The target is an NADPH-dependent FMN reductase-like domain-containing protein from Sphingomonadales: MTVIALSARRRSLASFENAYAVAIQLRENTGVDQFVVRTDNPIQPFRVSRCRPHHPESLLALVA

The starting binder is a 123-residue nanobody: QVQLVESGGGLAKPGGSLRLSCVATGTLSIVDTSGWYRQAPGKDRELVAEILHSGITNYADSVKGRFTISRDDAKNAVYLQMSDLKSEDTAVYYCNIIELLLVGRRRVYFFYWGQGTRVTVSS

This is the structural model for those sequences.
């Protein structure tokens, strides 16, 4: 898979399911709770964070 | 896939009443918390009322004694009875349900939000 394909795959983590899978993996790898967040950024509509989001972003899941 | 369907908003006069309803479609496991939030124009979303799995309820100070939250576990529904409405209650009201799943040794909380229902209180 090329660097371009990997970048497109990261942007295709646009679905909740992909972000959730990343959150599960990061929780296991880091030992720190992970939040799945809906962003206000159309290029990256979902992200995973160890910090609780603030407006205008919203919390969709917590992996504890 | 779980979706929340809100209803019951609309226009009311000061001193009036409205009853908000929220029904989850699909199947939920453990409902950790159900609640209502509101957002007035130009303000941050604020908690109005919540009911915990235990049945404990919490209310914003501004609505205590006027609003009552309740639930129907068989229907996966949550309700907000609003009485003695005031102009400051004008906002979009959002239903929130927090589902808890045990996935292996992980506690996974899913946060479901309704689309919002507008409540307008004006003379």
């Amino acid at each position: 898979m090329t660097v371009i394909a990997l970048s497109a795959r990261r942007r295709s983590l646009a679905s909740f399911e992909n972000a959730y899978a990343v959150a599960i993996q990061l929780r296991e790898n880091t030992g720190v709770d992970q939040f799945v967040v809906r962003t206000d950024n159309p290029i990256q509509p979902f992200r995973v964070s160890r910090c609780r989001p603030h407006h205008p972003e919203s919390l969709l899941a917590l992996v504890a | 896939q779980v979706q929340l369907v809100e209803s019951g908003g609309g226009l009311a006069k000061p001193g009036g009443s409205l009853r908000l309803s929220c029904v989850a479609t699909g199947t939920l496991s453990i409902v950790d918390t159900s609640g209502w939030y509101r957002q007035a124009p130009g303000k941050d979303r604020e908690l109005v009322a919540e009911i915990l799995h235990s049945g404990i309820t919490n209310y914003a100070d501004s609505v205590k004694g006027r609003f009552t939250i309740s639930r129907d576990d068989a229907k996966n529904a949550v309700y907000l009875q609003m009485s003695d409405l005031k102009s400051e209650d004008t906002a979009v009201y959002y239903c929130n349900i927090i589902e808890l799943l045990l996935v292996g040794r992980r506690r996974v909380y899913f946060f479901y939000w309704g689309q919002g229902t507008r409540v307008t209180v004006s003379s």

The site comprises a target strand, Leu59 to Ala64, and the neighboring helical residues Phe16, Tyr20, Ile24, Arg27 and Glu28. The binder meets it with residues 105 to 111 of its CDR3 loop. Binder Arg107, Tyr109 and Phe111 form backbone hydrogen bonds with the strand, Val108 and Phe110 touch both strand and helical residues, and Arg105 and Arg106 form salt bridges with target Glu28.

All mutations are in the binder, and numbering is sequential along each chain rather than by an antibody scheme. The structures and the changes in binding are computed, and none has been tested experimentally.

## Variant 1: F111L

Binder Phe111 lies against target Leu59, Leu60 and Ala61, with a backbone hydrogen bond to Leu60. F111L is predicted to worsen binding greatly. The variant has no reliable pose, so its contacts are unknown, but leucine may be too small to cover this hydrophobic stretch.

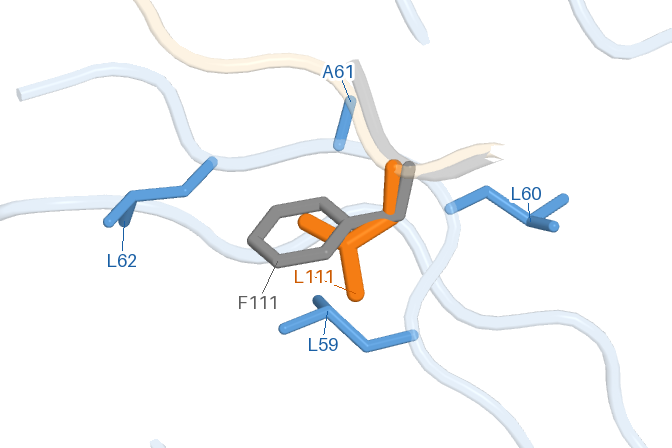
F111L is overlaid on the earlier design's pose, with the old side chain gray, the new one orange, and target Leu59 to Leu62 blue. Throughout, dashed lines are the polar contacts of just the one model drawn; the text counts only contacts that most of the models share.

## Variant 2: Y109A

Y109A removes a ring that rests on target Leu62. Modeled binding is sharply diminished. Alanine keeps the backbone hydrogen bond to Leu62 but loses the packing, which suggests that backbone pairing alone is insufficient here.

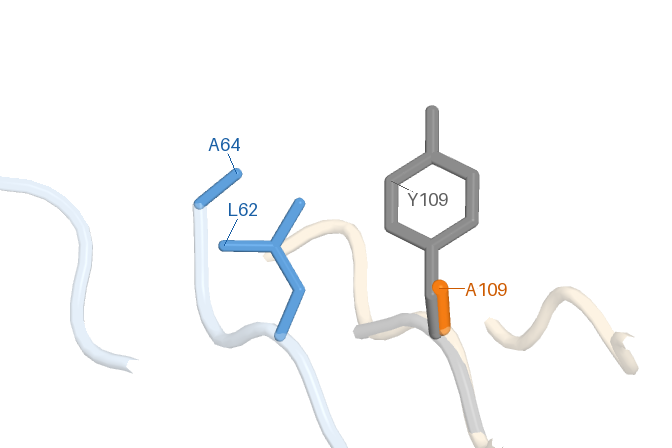
Y109A is shown with target Leu62 and Ala64.

## Variant 3: V108L

V108L lengthens a side chain that touches target Tyr20 and Val63. The binder is now expected to bind much less readily. Leucine retains both partners, and binder Arg107 gains packing against target Ala64, so the contacts do not explain the loss. Valine's compact, strand-favoring shape may fit better.

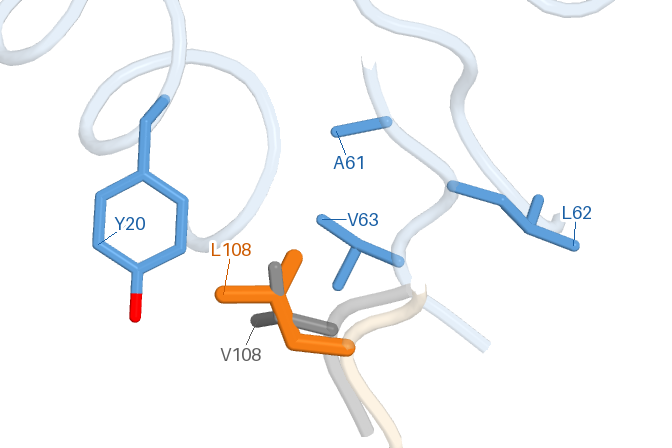
V108L is shown near target Tyr20 and Val63, with the old binder overlaid on the new pose.

## Variant 4: S34A

S34A removes a hydroxyl from a CDR1 residue that makes no lasting contact with the target. The mutation improves predicted binding, and this variant becomes the current lead. Ala34 also stays off the target, but binder Phe111 now reaches target Leu62. The benefit is probably indirect, perhaps through the seating of CDR3.

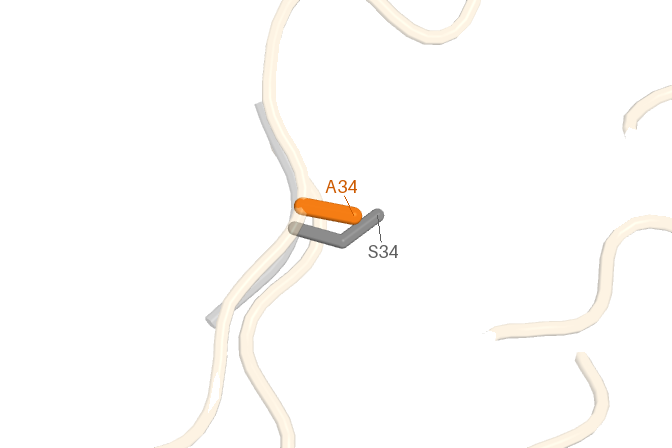
S34A is shown with no target residue close enough to draw.

## Variant 5: R107F

Binder Arg107 pairs with target Ala64 through a backbone hydrogen bond. The R107F variant shows greatly reduced computed binding relative to the current lead. The bond survives, leaving the loss unexplained by contacts. Phenylalanine may simply add a hydrophobic ring with nothing to bury it against.

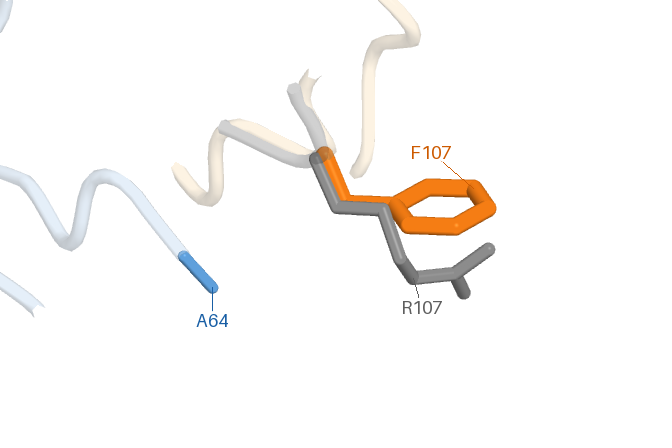
R107F is shown beside target Ala64.

## Variant 6: R106Y

In the current lead, binder Arg106 forms a salt bridge with target Glu28 while lying against the like-charged Arg27. R106Y is predicted to leave binding about the same, and the lead is unchanged. Tyrosine contacts target Arg27, Glu28 and Val63. Added packing and relief from repulsion plausibly offset the lost salt bridge.

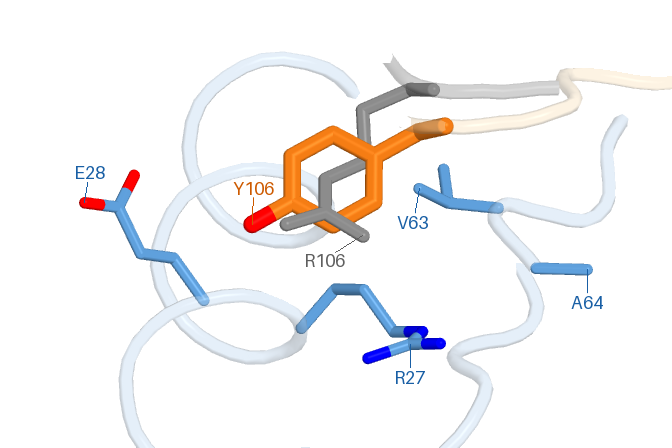
R106Y is shown near target Arg27, Glu28 and Val63, with the old binder overlaid on the new pose.

## Variant 7: Y109V

Y109V puts a short, branched residue in place of the tyrosine that covers target Leu62. Modeled binding falls steeply, and no dependable pose emerges. Valine generally suits strands, but like alanine it may lack the reach this position needs.

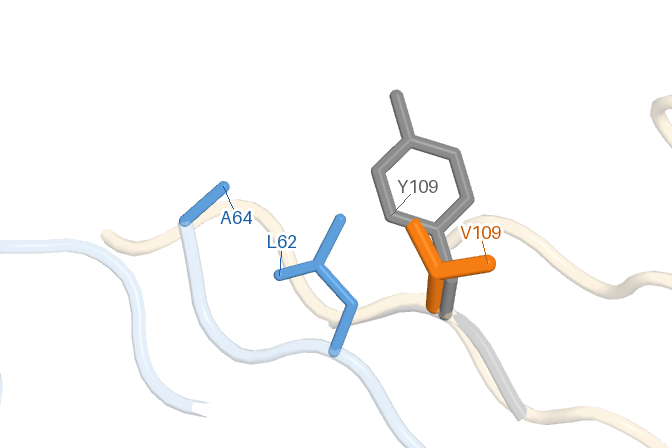
Y109V is shown with target Leu62 and Ala64.

## Variant 8: F111K

F111K replaces the ring that now spans target Leu59 to Leu62. The binder is expected to engage the target far less readily. Lysine keeps the backbone hydrogen bond to Leu60 but none of the packing, although binder Arg106 regains a contact with target Val63. A flexible, charged side chain appears poorly matched to this nonpolar surface.

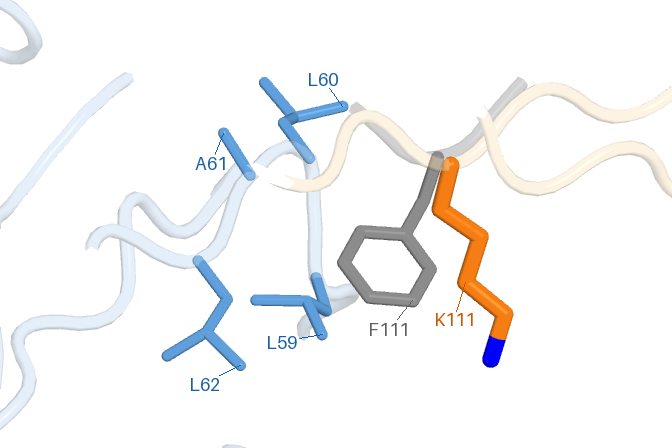
F111K is shown along target Leu59 to Leu62.

## Variant 9: F110Y

F110Y adds a hydroxyl to a ring nestled among target Phe16, Tyr20 and Ala61. The mutation severely impairs predicted binding. Tyrosine still touches Tyr20 and Ala61 but loses Phe16. The polar group may be costly to bury, or may shift the ring within the aromatic cluster.

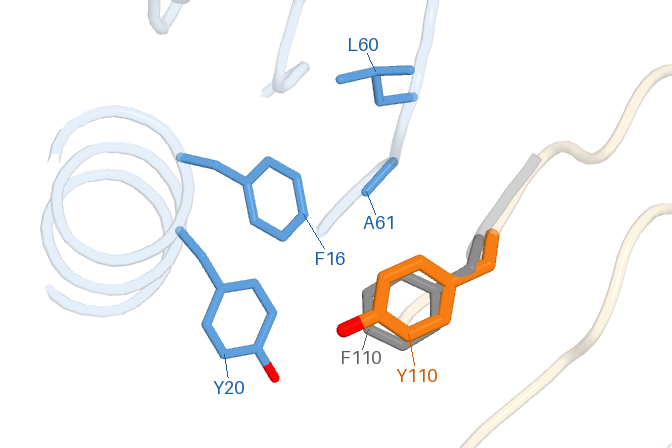
F110Y is shown with target Phe16, Tyr20, Leu60 and Ala61.

## Variant 10: V108P, F110Y and F111L

Binder Val108, Phe110 and Phe111 together cover target Phe16, Tyr20 and Leu59 to Val63. The variant with V108P, F110Y and F111L shows much weaker computed binding and cannot be placed reliably. Two of these mutations are already unfavorable alone, and proline may distort the paired backbone, but their shares cannot be separated.

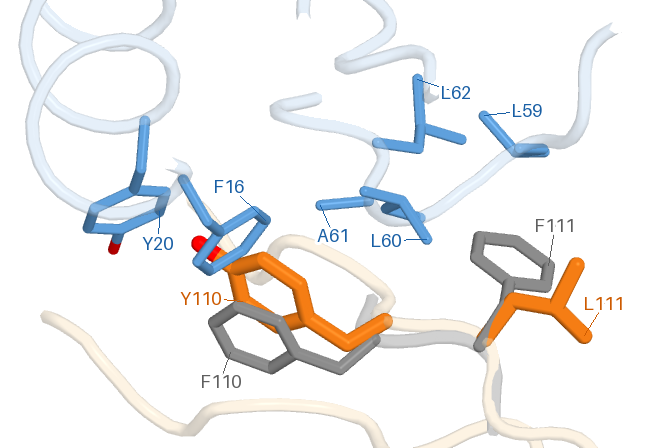
F111L and F110Y are overlaid on the earlier design's pose, near target Phe16, Tyr20 and Leu59 to Leu62.

## Variant 11: R106D

R106D reverses the charge of the residue that touches target Arg27 and pairs with Glu28. It is predicted to worsen binding. Aspartate contacts target Val63 but brings a negative charge close to Glu28. With opposite target charges side by side, either charge on the binder probably meets some repulsion.

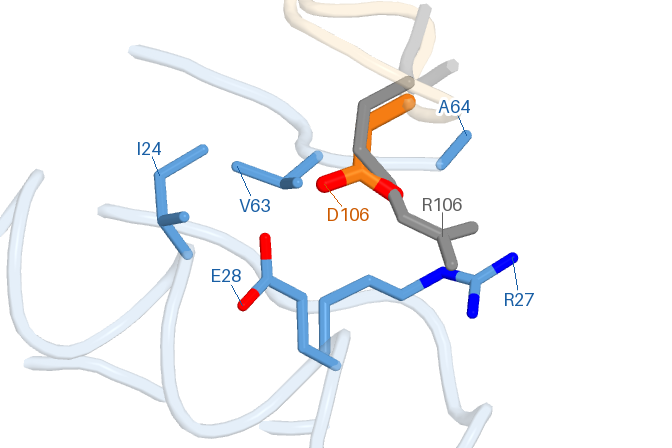
R106D is shown with target Ile24, Arg27, Glu28 and Val63.

## Variant 12: R106L

R106L exchanges the same arginine, next to target Arg27 and Glu28, for a nonpolar residue. Modeled binding is enhanced, and R106L joins S34A in the current lead. Leucine settles against target Ile24, Arg27 and Val63. It avoids charge repulsion and reaches Ile24, which tyrosine and aspartate do not, and this likely outweighs the lost salt bridge.

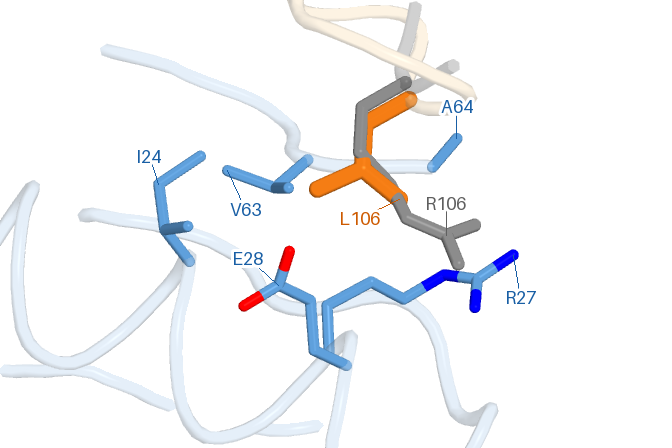
R106L is shown with target Ile24, Arg27, Glu28 and Val63.

## Variant 13: L106F, R107P and V108I

Binder Leu106 touches target Ile24, Arg27 and Val63, Arg107 pairs with Ala64, and Val108 meets Tyr20 and Val63. With L106F, R107P and V108I, the binder is expected to bind far less readily, and its pose is uncertain. Proline lacks the amide hydrogen used in strand pairing, and the larger neighbors may crowd the site, but no single cause is isolated.

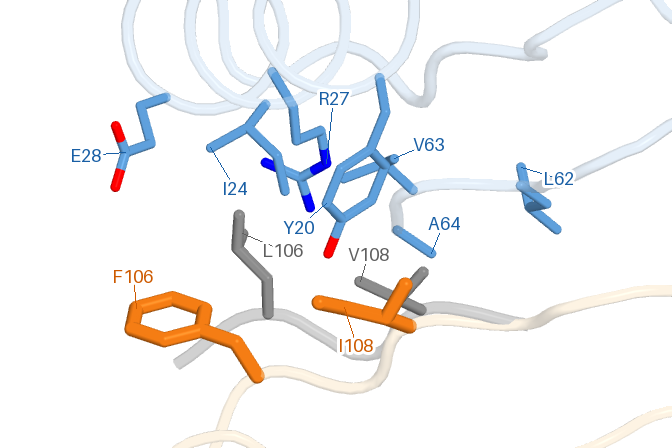
L106F and V108I are overlaid on the earlier design's pose, near target Tyr20, Ile24, Arg27 and Val63.

## Variant 14: I30S, L101K and F111W

I30S in CDR1 and L101K in CDR3 alter residues without persistent target contacts, while F111W enlarges the ring on target Leu59 to Leu62. The combination improves predicted binding, and all three mutations enter the current lead. Tryptophan keeps the same packing partners and the backbone hydrogen bond to Leu60, while Ser30 and Lys101 remain off the interface. A broader ring may cover the strand better, but the other two mutations could also contribute.

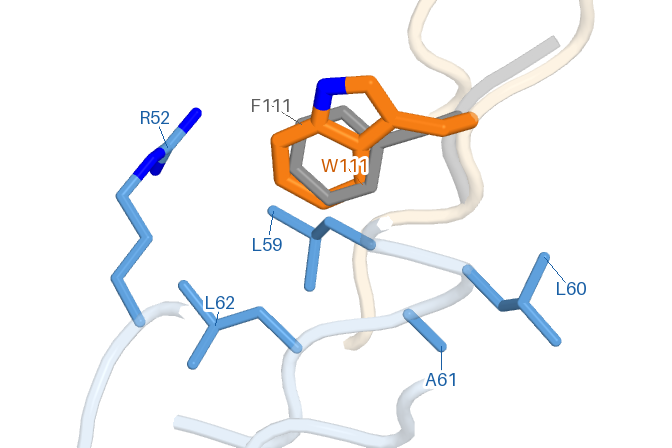
F111W is shown with target Arg52 and Leu59 to Leu62.

## Variant 15: F110Q

Binder Phe110 sits among target Phe16, Tyr20 and Ala61. The F110Q variant shows reduced computed binding. Glutamine retains only the Phe16 contact. Since tyrosine also loses part of this set, a wholly nonpolar ring seems best able to engage all of it.

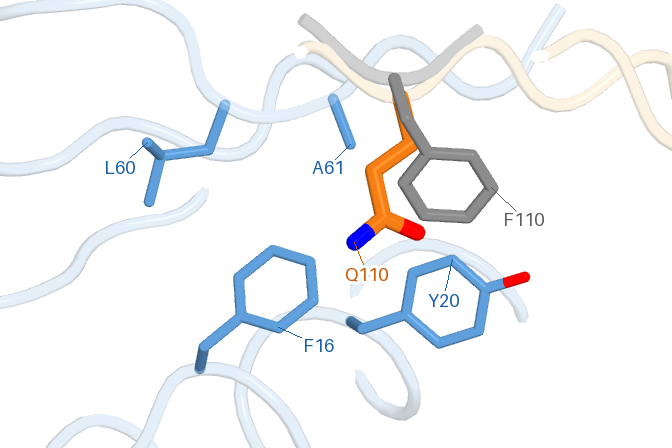
F110Q is shown with target Phe16, Tyr20, Leu60 and Ala61.

## Variant 16: L106M, R107Y and F110N

In the current lead, binder Leu106 contacts target Ile24, Arg27, Glu28 and Val63, Arg107 bonds to Ala64, and Phe110 meets Phe16, Tyr20 and Ala61. Together, L106M, R107Y and F110N are predicted to worsen binding greatly. No trustworthy pose results. Earlier single mutations cast suspicion on positions 107 and 110, though none of these three is tested alone.

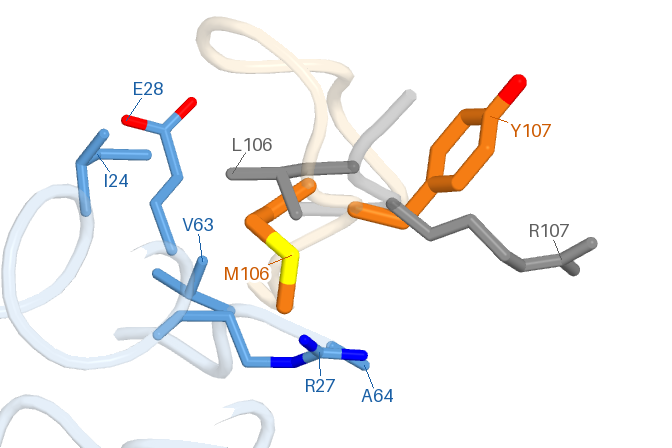
L106M and R107Y are overlaid on the earlier design's pose, near target Ile24, Arg27, Glu28, Val63 and Ala64.

## Variant 17: Y109D

Y109D places a short, acidic residue where tyrosine packs and pairs with target Leu62. Modeled binding is strongly diminished, and the binder has no well-defined placement. Aspartate probably offers little to a leucine side chain, and it generally favors strands poorly.

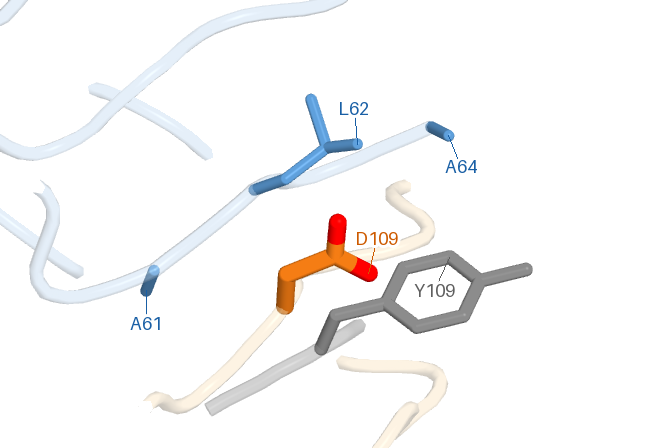
Y109D is overlaid on the earlier design's pose, near target Ala61, Leu62 and Ala64.

## Variant 18: Y109E

Y109E replaces the same tyrosine on target Leu62 with a longer acidic residue. The binder is expected to bind less readily, so the current lead stands. Glutamate keeps both the backbone hydrogen bond and the packing with Leu62, and its reach may explain why the loss is milder than with aspartate.

Elsewhere, binder Gln39 gains a hydrogen bond and packing with target His55, and binder Trp113 bonds to the backbone of target Leu59. However, binder Phe110 and Trp111 both lose target Ala61, and Trp111 also loses Leu62. The new contacts apparently fail to compensate for this looser hydrophobic packing.

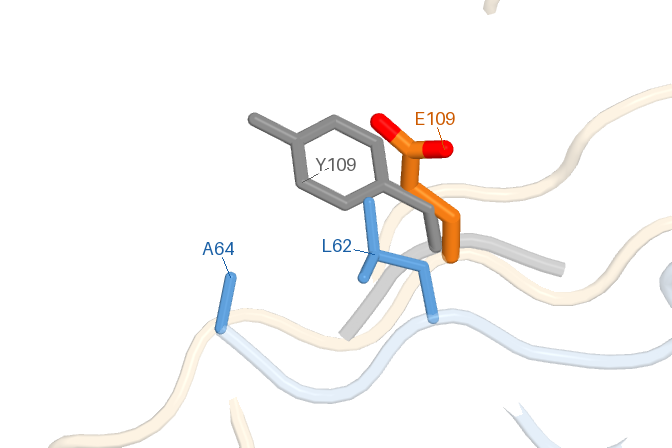
Y109E is shown with target Leu62 and Ala64.

## Final design

The best design is variant 14, which carries I30S, S34A, L101K, R106L and F111W: QVQLVESGGGLAKPGGSLRLSCVATGTLSSVDTAGWYRQAPGKDRELVAEILHSGITNYADSVKGRFTISRDDAKNAVYLQMSDLKSEDTAVYYCNIIELKLVGRLRVYFWYWGQGTRVTVSS

Its predicted binding is far better than that of the starting nanobody, and its interface is modeled with confidence.

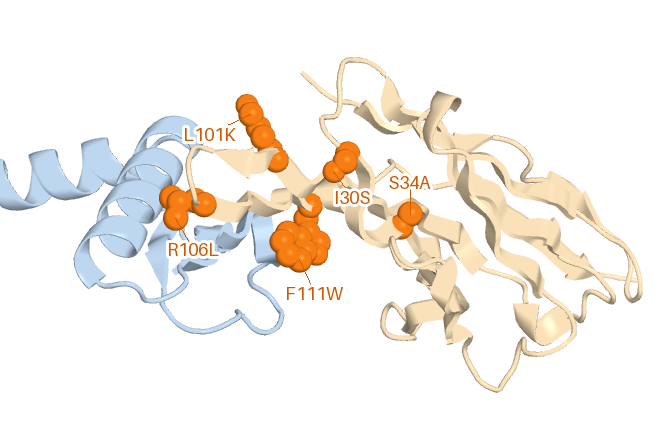
The final complex is shown with the target pale blue, the binder pale orange, and side chains that differ from the start as orange spheres.

## What the target favors

The predictions favor a CDR3 segment, residues 106 to 111, that runs along the target strand, with backbone hydrogen bonds from binder positions 107, 109 and 111 to target Ala64, Leu62 and Leu60. Several unfavorable variants keep these bonds, so side-chain fit appears to matter as well.

Position 106 does best with leucine, which reaches target Ile24 and Val63 without placing a charge beside Arg27 and Glu28. Position 107 favors arginine over phenylalanine, and position 108 favors compact valine against target Tyr20 and Val63. Position 109 prefers tyrosine lying on target Leu62, and position 110 prefers phenylalanine among target Phe16, Tyr20 and Ala61. Position 111 calls for a large aromatic side chain, with tryptophan present in the best design. Away from the interface, alanine is preferred to serine at position 34.

The predictions argue against aspartate at 106, leucine at 108, short or acidic residues at 109, polar groups at 110 and loss of the ring at 111. Proline within the paired segment also looks best avoided, although that evidence comes only from combined mutations.